# Mutating a nanobody against a Mycobacteriales Ig-like protein

The target, an Ig-like domain-containing protein from Mycobacteriales: MRSLTKLAGAAFVGITAATMSIVGAGTASAVDYPAPVPVDPAAFLQGDVAYFSTGAANCSITPAGVVGCDLPGGEYLTQIPFAPVVYDVAIDVPWFPAHPTFGIGGPRGRAGSTPLGGSLSYGGATCYIGFKGSLNCSSMGHSFTVWTPYMTLS

The starting nanobody, our binder: QVQLQESGGGLVQTGGSLRLSCKASGRTFDIYAMAWSRQAPGKQREFVASIFLSPGFTYYSGSVKGRFTVSRDNAKETVYLQMNDLKPEDSAVYYCAALTALSSRPWPDTIVYWGRGTQVTVSS

A model of the two together, with the target as the first chain:
Amino acid sequence: MRSLTKLAGAAFVGITAATMSIVGAGTASAVDYPAPVPVDPAAFLQGDVAYFSTGAANCSITPAGVVGCDLPGGEYLTQIPFAPVVYDVAIDVPWFPAHPTFGIGGPRGRAGSTPLGGSLSYGGATCYIGFKGSLNCSSMGHSFTVWTPYMTLS
Amino acid sequence: QVQLQESGGGLVQTGGSLRLSCKASGRTFDIYAMAWSRQAPGKQREFVASIFLSPGFTYYSGSVKGRFTVSRDNAKETVYLQMNDLKPEDSAVYYCAALTALSSRPWPDTIVYWGRGTQVTVSS
Repeated sequence: MRSLTKLAGAAFVGITAATMSIVGAGTASAVDYPAPVPVDPAAFLQGDVAYFSTGAANCSITPAGVVGCDLPGGEYLTQIPFAPVVYDVAIDVPWFPAHPTFGIGGPRGRAGSTPLGGSLSYGGATCYIGFKGSLNCSSMGHSFTVWTPYMTLS
Repeated sequence: QVQLQESGGGLVQTGGSLRLSCKASGRTFDIYAMAWSRQAPGKQREFVASIFLSPGFTYYSGSVKGRFTVSRDNAKETVYLQMNDLKPEDSAVYYCAALTALSSRPWPDTIVYWGRGTQVTVSS
């Protein structure tokens, strides 16, 4: 029932290769969000782990597609009664939704890492900056969205 | 090592209720979350509900939200799943899981411990 197929993977196909044909008609109307431009994961690697930062998050992606972010300003989880504030999030096992880890195991990112300016795909995970600067990550059939001061999980 | 023991499954009629229990033993202080999953014949194991042990908040799959409640004993070693308004689609083996994290560079490895499961059968 979601009208959101625009974001379910196929909708994020980059426009870069075909954008000349889109300049006229397929620039996907100003109200549609174009797919984020793919970025080269090599620019983010420290060893075999990709690290990136946003205004709200310091994140990592492993070669196995484990995604983790530190959220130093905190994010409200409106899906939970009383909207608790959490300071981290991970996608780490395929049968369990995105979830906070409450600092257990240590930091998930490195402050001051390369800023994320497009769509980063690595290890089977994808993170990108979307609507109004939101951070959107998916992996293993799970996802989270950070749109400060809120986060949603699935 | 963590050992998990589920109990409380059984046969119940549509609209009925059951309460599942999961007792954890062993090295339990490393557990940061306990979860319930379920698996029906021919289907993949699916997430049902979880409780994060500090600060104790809960999270539910959409298919059970509003009908199921996960809670924890103050002793911190037993987690419950109260299942209300049961439907035939809820019939499955229910598994308790404990999520732990081990520090490793550069991030923790997540280790999941599973119970043996308890059968829930909801008849029409």

The site is mostly loops, centered on the target's stretch from Asp92 to Arg108, with strand residues such as Ser60 and Thr62 alongside. Numbering is sequential along each chain, not by an antibody scheme. All structures and binding outcomes here are computed, and none comes from an assay. Each mutant is made from the best design so far, the parent, and compared with it.

## Around the target's aromatic loop

Would you keep the L99V mutant or drop it? Prediction: drop it; binding suffers. In CDR3, binder Leu99 rests against target Phe96, whereas the valine mutant cannot be placed reliably on the target. The shorter side chain may fail to reach the ring.

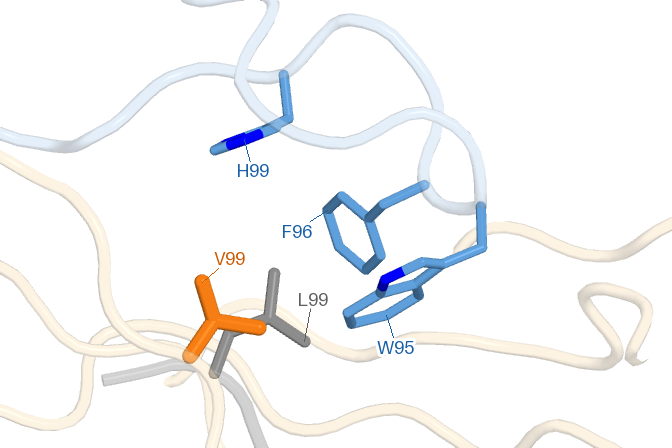
L99V near target Trp95, Phe96 and His99, with the old side chain gray, the new one orange and target residues blue. Dashes in these pictures mark polar contacts in a single prediction; the text follows the consensus of the predictions, so the two can differ.

Would Y32L with Y59I hurt the binder's grip? Prediction: no, binding should hold about steady. In CDR1, Tyr32 lies against target His99, Thr101 and Ile104, while leucine only grazes Ile104. In CDR2, Ile59 retains target Pro97 and Leu153 but gives up Ile80 and tyrosine's hydrogen bond to the Leu153 backbone. New contacts elsewhere, including binder Ala33 with target Phe96, may compensate. The parent stays.

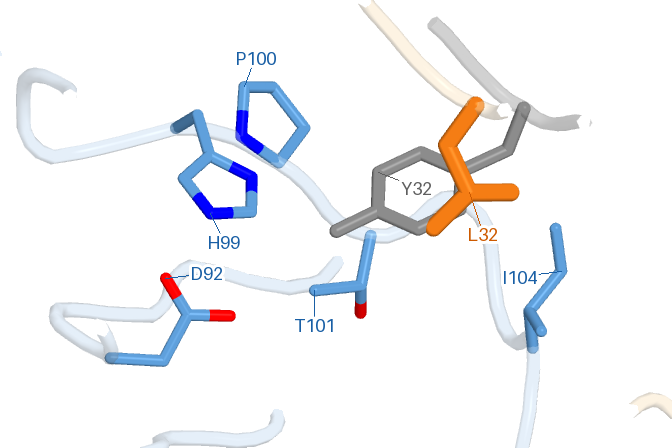
Y32L beside target His99, Thr101 and Ile104.

Is Y32F with W107P likely to gain or lose affinity? Prediction: a large gain. Binder Phe32 keeps tyrosine's three partners without the hydroxyl. In CDR3, proline preserves tryptophan's contacts with target Ser60 and Thr62, adds Val49, and may stiffen the loop. This comparison cannot divide the credit, and both mutations enter the new parent.

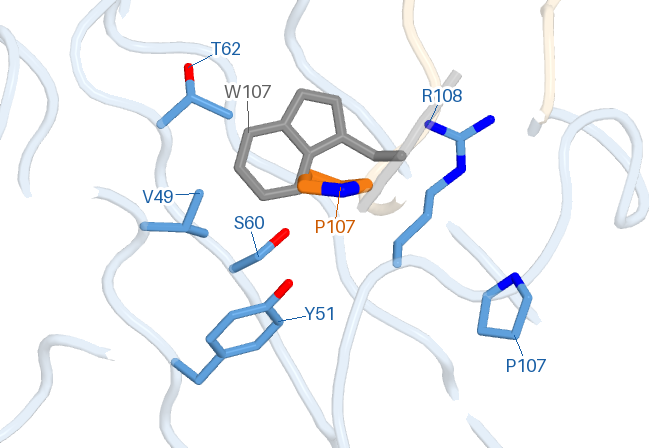
W107P near target Val49, Ser60 and Thr62.

Good or bad for binding: F52W with S103Y? Prediction: bad. In CDR2, Trp52 keeps phenylalanine's contacts with target Phe96, His99, Pro100 and Phe102, and adds a hydrogen bond to the Pro100 backbone. In CDR3, Tyr103 only brushes target Gly105, where serine sits snugly. Either larger ring could be responsible, and the extra bond does not save the pair.

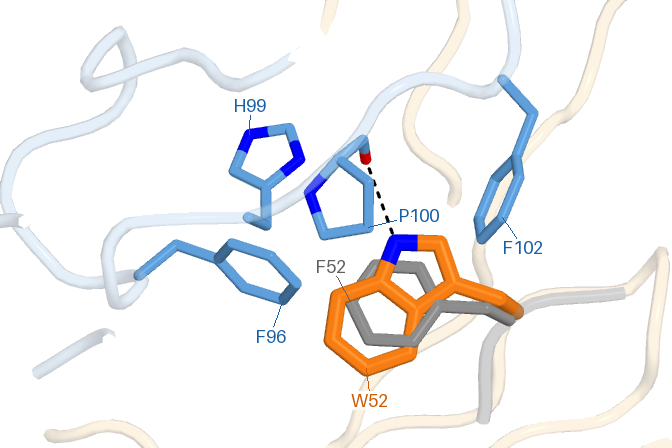
F52W among target Phe96, His99, Pro100 and Phe102.

## The CDR3 loop and its surroundings

Does P107E deserve keeping? Prediction: drop it; binding suffers badly. Binder Pro107 nestles against target Val49, Ser60 and Thr62, but glutamate leaves no dependable model of the complex. This uncharged patch accommodates both proline and tryptophan, so it may disfavor a negative charge.

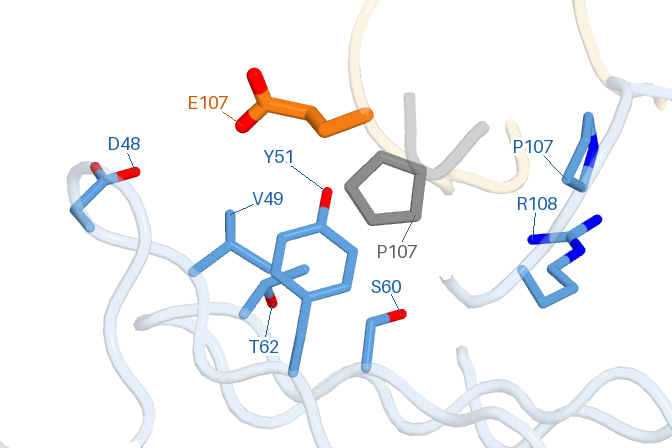
P107E near target Asp48, Val49, Ser60 and Thr62.

Would I31M with P108D loosen the binder's hold? Prediction: yes, it would weaken binding. In CDR1, Ile31 has no stable partner, and methionine only skims target Ile104. Binder Asp108 trades proline's packing against target Gly105 and Arg108 for a hydrogen bond to the Gly106 backbone. That may be a poor exchange, though its effect is not isolated.

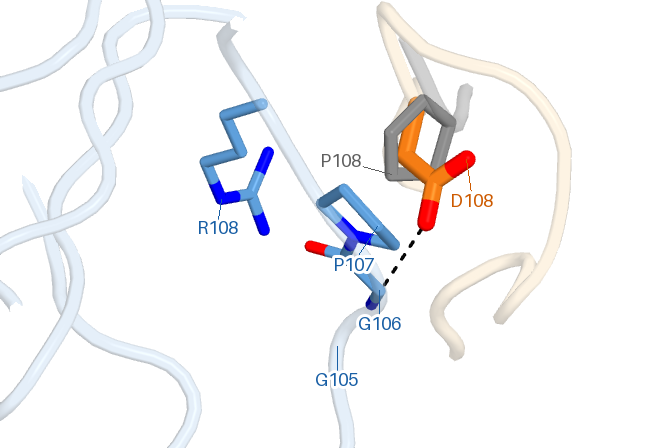
P108D beside target Gly105, Gly106 and Arg108.

Should T110Y gain or lose affinity? Prediction: a heavy loss. Binder Thr110 hydrogen-bonds to target Asp92 and presses against both it and Val93. With tyrosine, the binding arrangement becomes uncertain. A long aromatic side chain probably cannot put its hydroxyl where threonine does.

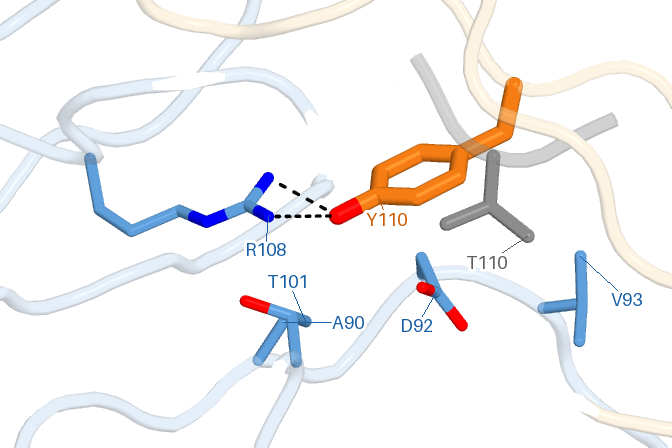
T110Y near target Asp92 and Val93.

Is P106N good or bad for binding? Prediction: good. Binder Pro106 only grazes target Tyr51, and asparagine just as lightly touches Tyr51 and Arg110. The gain may be indirect, with a more flexible backbone letting neighbors settle: binder Pro107 now meets target Arg108, and binder Thr110 adds a backbone hydrogen bond to target Asp92. This mutant becomes the parent.

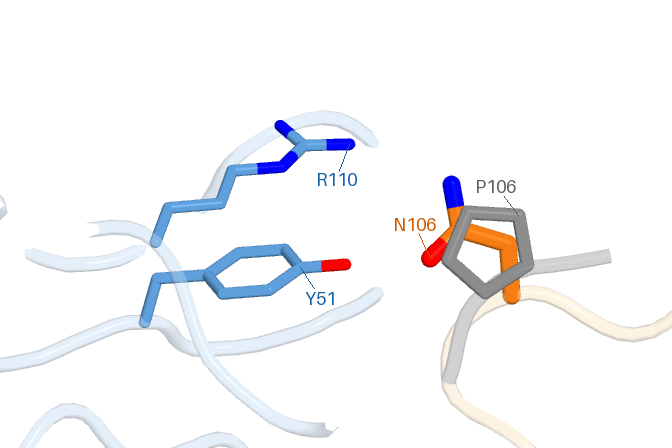
P106N near target Tyr51 and Arg110.

Would you keep P108L or drop it? Prediction: drop it; binding falls sharply. Leucine retains proline's contact with target Arg108 but swaps Gly105 for Asp92. Both neighboring contacts just gained with P106N disappear, which suggests that proline holds this part of CDR3 in a useful shape.

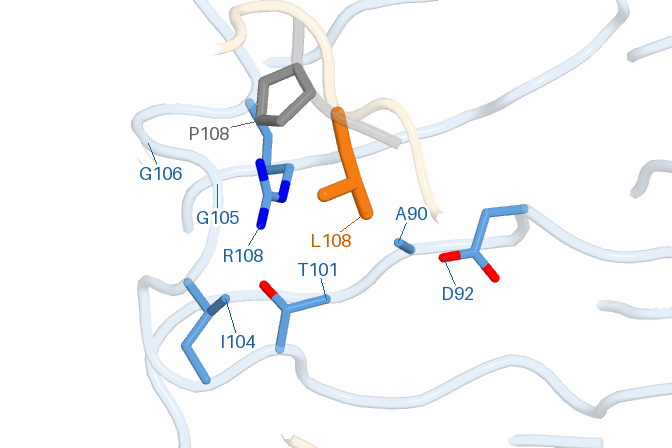
P108L among target Asp92, Gly105 and Arg108.

Would D30S with V112A hurt the grip? Prediction: yes, it would greatly weaken binding. In CDR1, serine loses aspartate's faint contact with target Ile104. In CDR3, Val112 sits against target Val93, whereas alanine merely brushes Trp95. Losing that hydrophobic pairing is a plausible cause, although D30S may contribute.

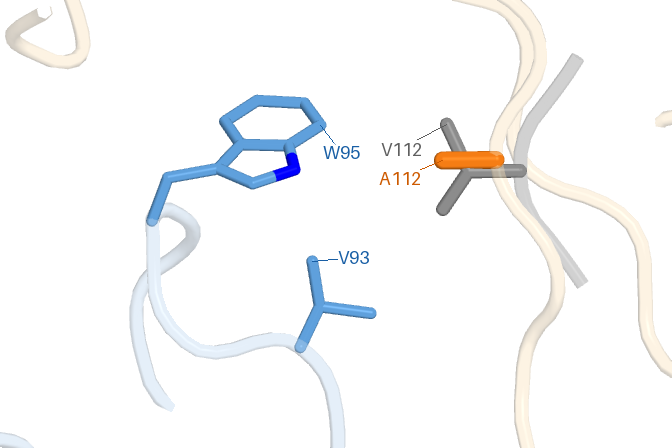
V112A near target Val93 and Trp95.

Does L102D with P108G stand to gain or lose affinity? Prediction: likely to lose it. Binder position 102 has no lasting target contact with either side chain. Binder Gly108 replaces proline's packing on target Gly105 and Arg108 with a backbone hydrogen bond to Arg108. Binder Asp109 also comes close to target Asp92, so charge repulsion and a looser loop may both matter.

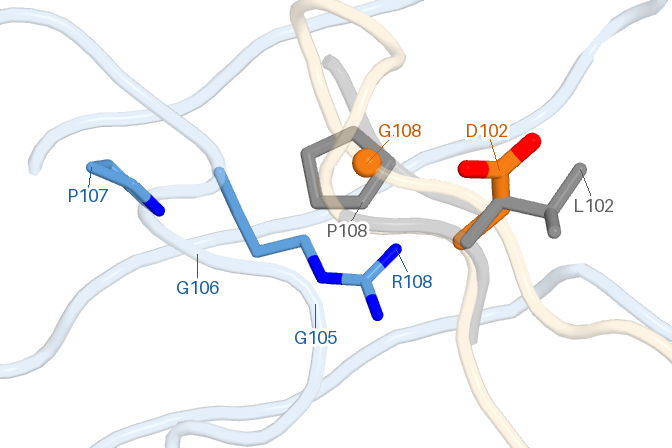
P108G and L102D, with target Gly105, Gly106 and Arg108.

Good or bad for binding: P107Y with T110K? Prediction: very bad. In the parent, the binder's Pro107 touches target Val49, Ser60, Thr62 and Arg108, and its Thr110 bonds twice to target Asp92. The mutant finds no convincing placement. Lysine might seem a natural partner for aspartate, but could be too long here; neither mutation can be blamed individually.

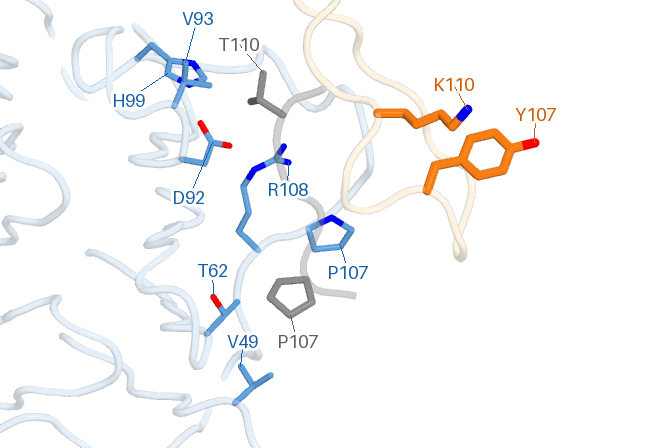
P107Y and T110K laid onto the parent's pose, near target Val49, Thr62, Asp92 and Val93.

## CDR1 and CDR3 along the central stretch

Is A35N one to keep? Prediction: drop it; binding suffers greatly. Binder Ala35 tucks against target Trp95 and Phe96, while asparagine touches only Trp95. The binder's framework residues Ser37 and Phe47 also lose Trp95. A larger, polar side chain probably disturbs this close hydrophobic fit.

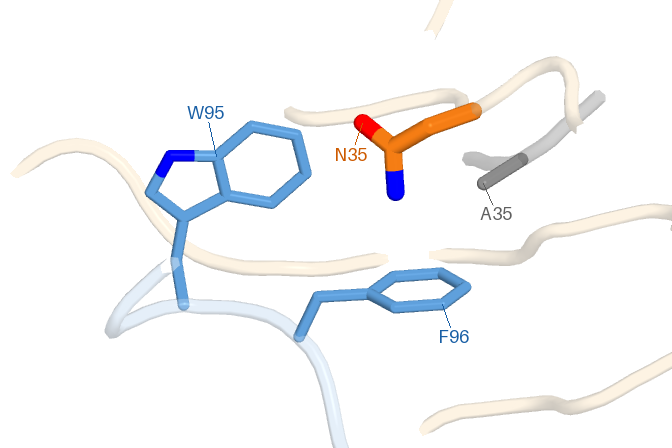
A35N beside target Trp95 and Phe96.

Would T110H weaken the binder's grip? Prediction: yes, severely. Threonine supplies two hydrogen bonds to target Asp92 and packing against Val93, but histidine yields no trustworthy pose. Together with the tyrosine and lysine mutants, this suggests that size matters here, even when the replacement can donate a hydrogen bond.

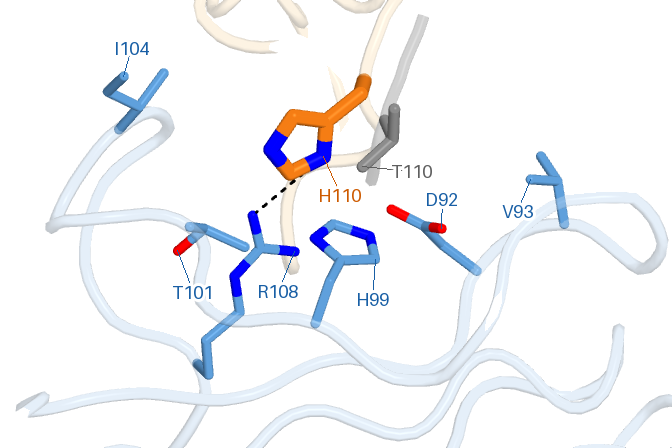
T110H near target Asp92 and Val93.

Is F32Y with P108A likely to gain or lose affinity? Prediction: a steep loss. The parent's Phe32 lies against target His99, Thr101 and Ile104, and its Pro108 against target Gly105 and Arg108. The double mutant has no reliable placement, so contacts cannot show whether the added hydroxyl or the missing proline ring matters more.

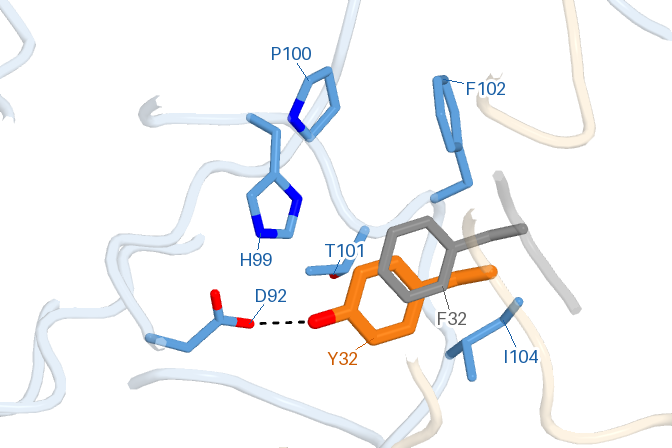
F32Y near target His99, Thr101 and Ile104.

Good or bad for binding: F32Y with N106P? Prediction: very bad. Binder Tyr32 keeps phenylalanine's partners and even hydrogen-bonds to target Asp92. Binder Pro106, like asparagine, touches the target only lightly. However, binder Thr110 loses its backbone bond to Asp92, and binder Pro107 loses target Arg108. The drop exceeds the earlier gain from P106N, suggesting that the tyrosine hydroxyl carries a cost of its own.

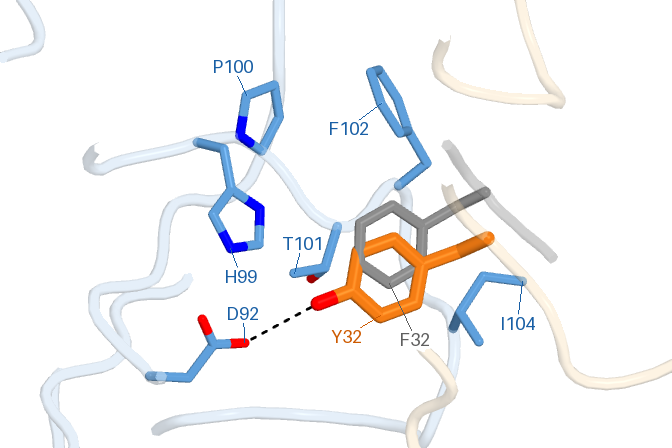
F32Y with target Asp92, His99, Thr101 and Ile104.

## The whole interface

The best design carries Y32F, P106N and W107P. Its interface is confidently modelled, and it is predicted to bind far better than the start.

Its sequence: QVQLQESGGGLVQTGGSLRLSCKASGRTFDIFAMAWSRQAPGKQREFVASIFLSPGFTYYSGSVKGRFTVSRDNAKETVYLQMNDLKPEDSAVYYCAALTALSSRNPPDTIVYWGRGTQVTVSS

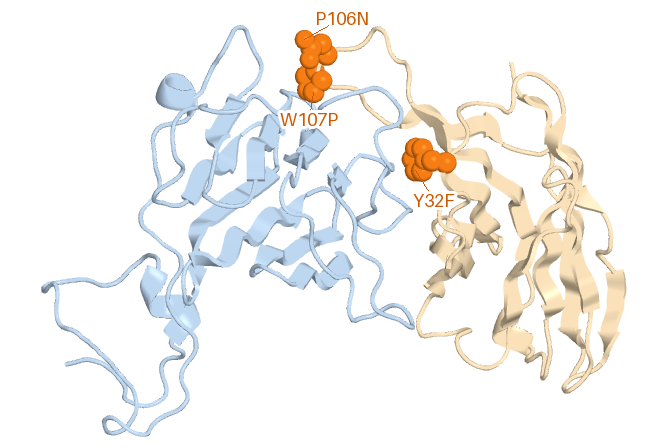
The final complex, target pale blue and binder pale orange, with side chains that differ from the start as orange spheres.

The predictions favor a close hydrophobic fit around target Trp95 and Phe96, including a small Ala35 and a full-length Leu99 on the binder. Its Phe47, Phe52, Phe57 and Tyr59 extend the aromatic surface, while its Phe32 covers target His99, Thr101 and Ile104.

In CDR3, they favor asparagine over proline at 106, followed by two prolines: one against target Val49, Ser60 and Thr62, the other against target Gly105 and Arg108. Position 110 wants a compact threonine bonding to target Asp92, and 112 probably a valine against target Val93.

They argue against a larger polar residue at binder position 35, a negative charge at 107, replacing the proline at 108, and bulk at 110. An added hydrogen bond is no guarantee of better predicted binding, especially when existing packing is lost.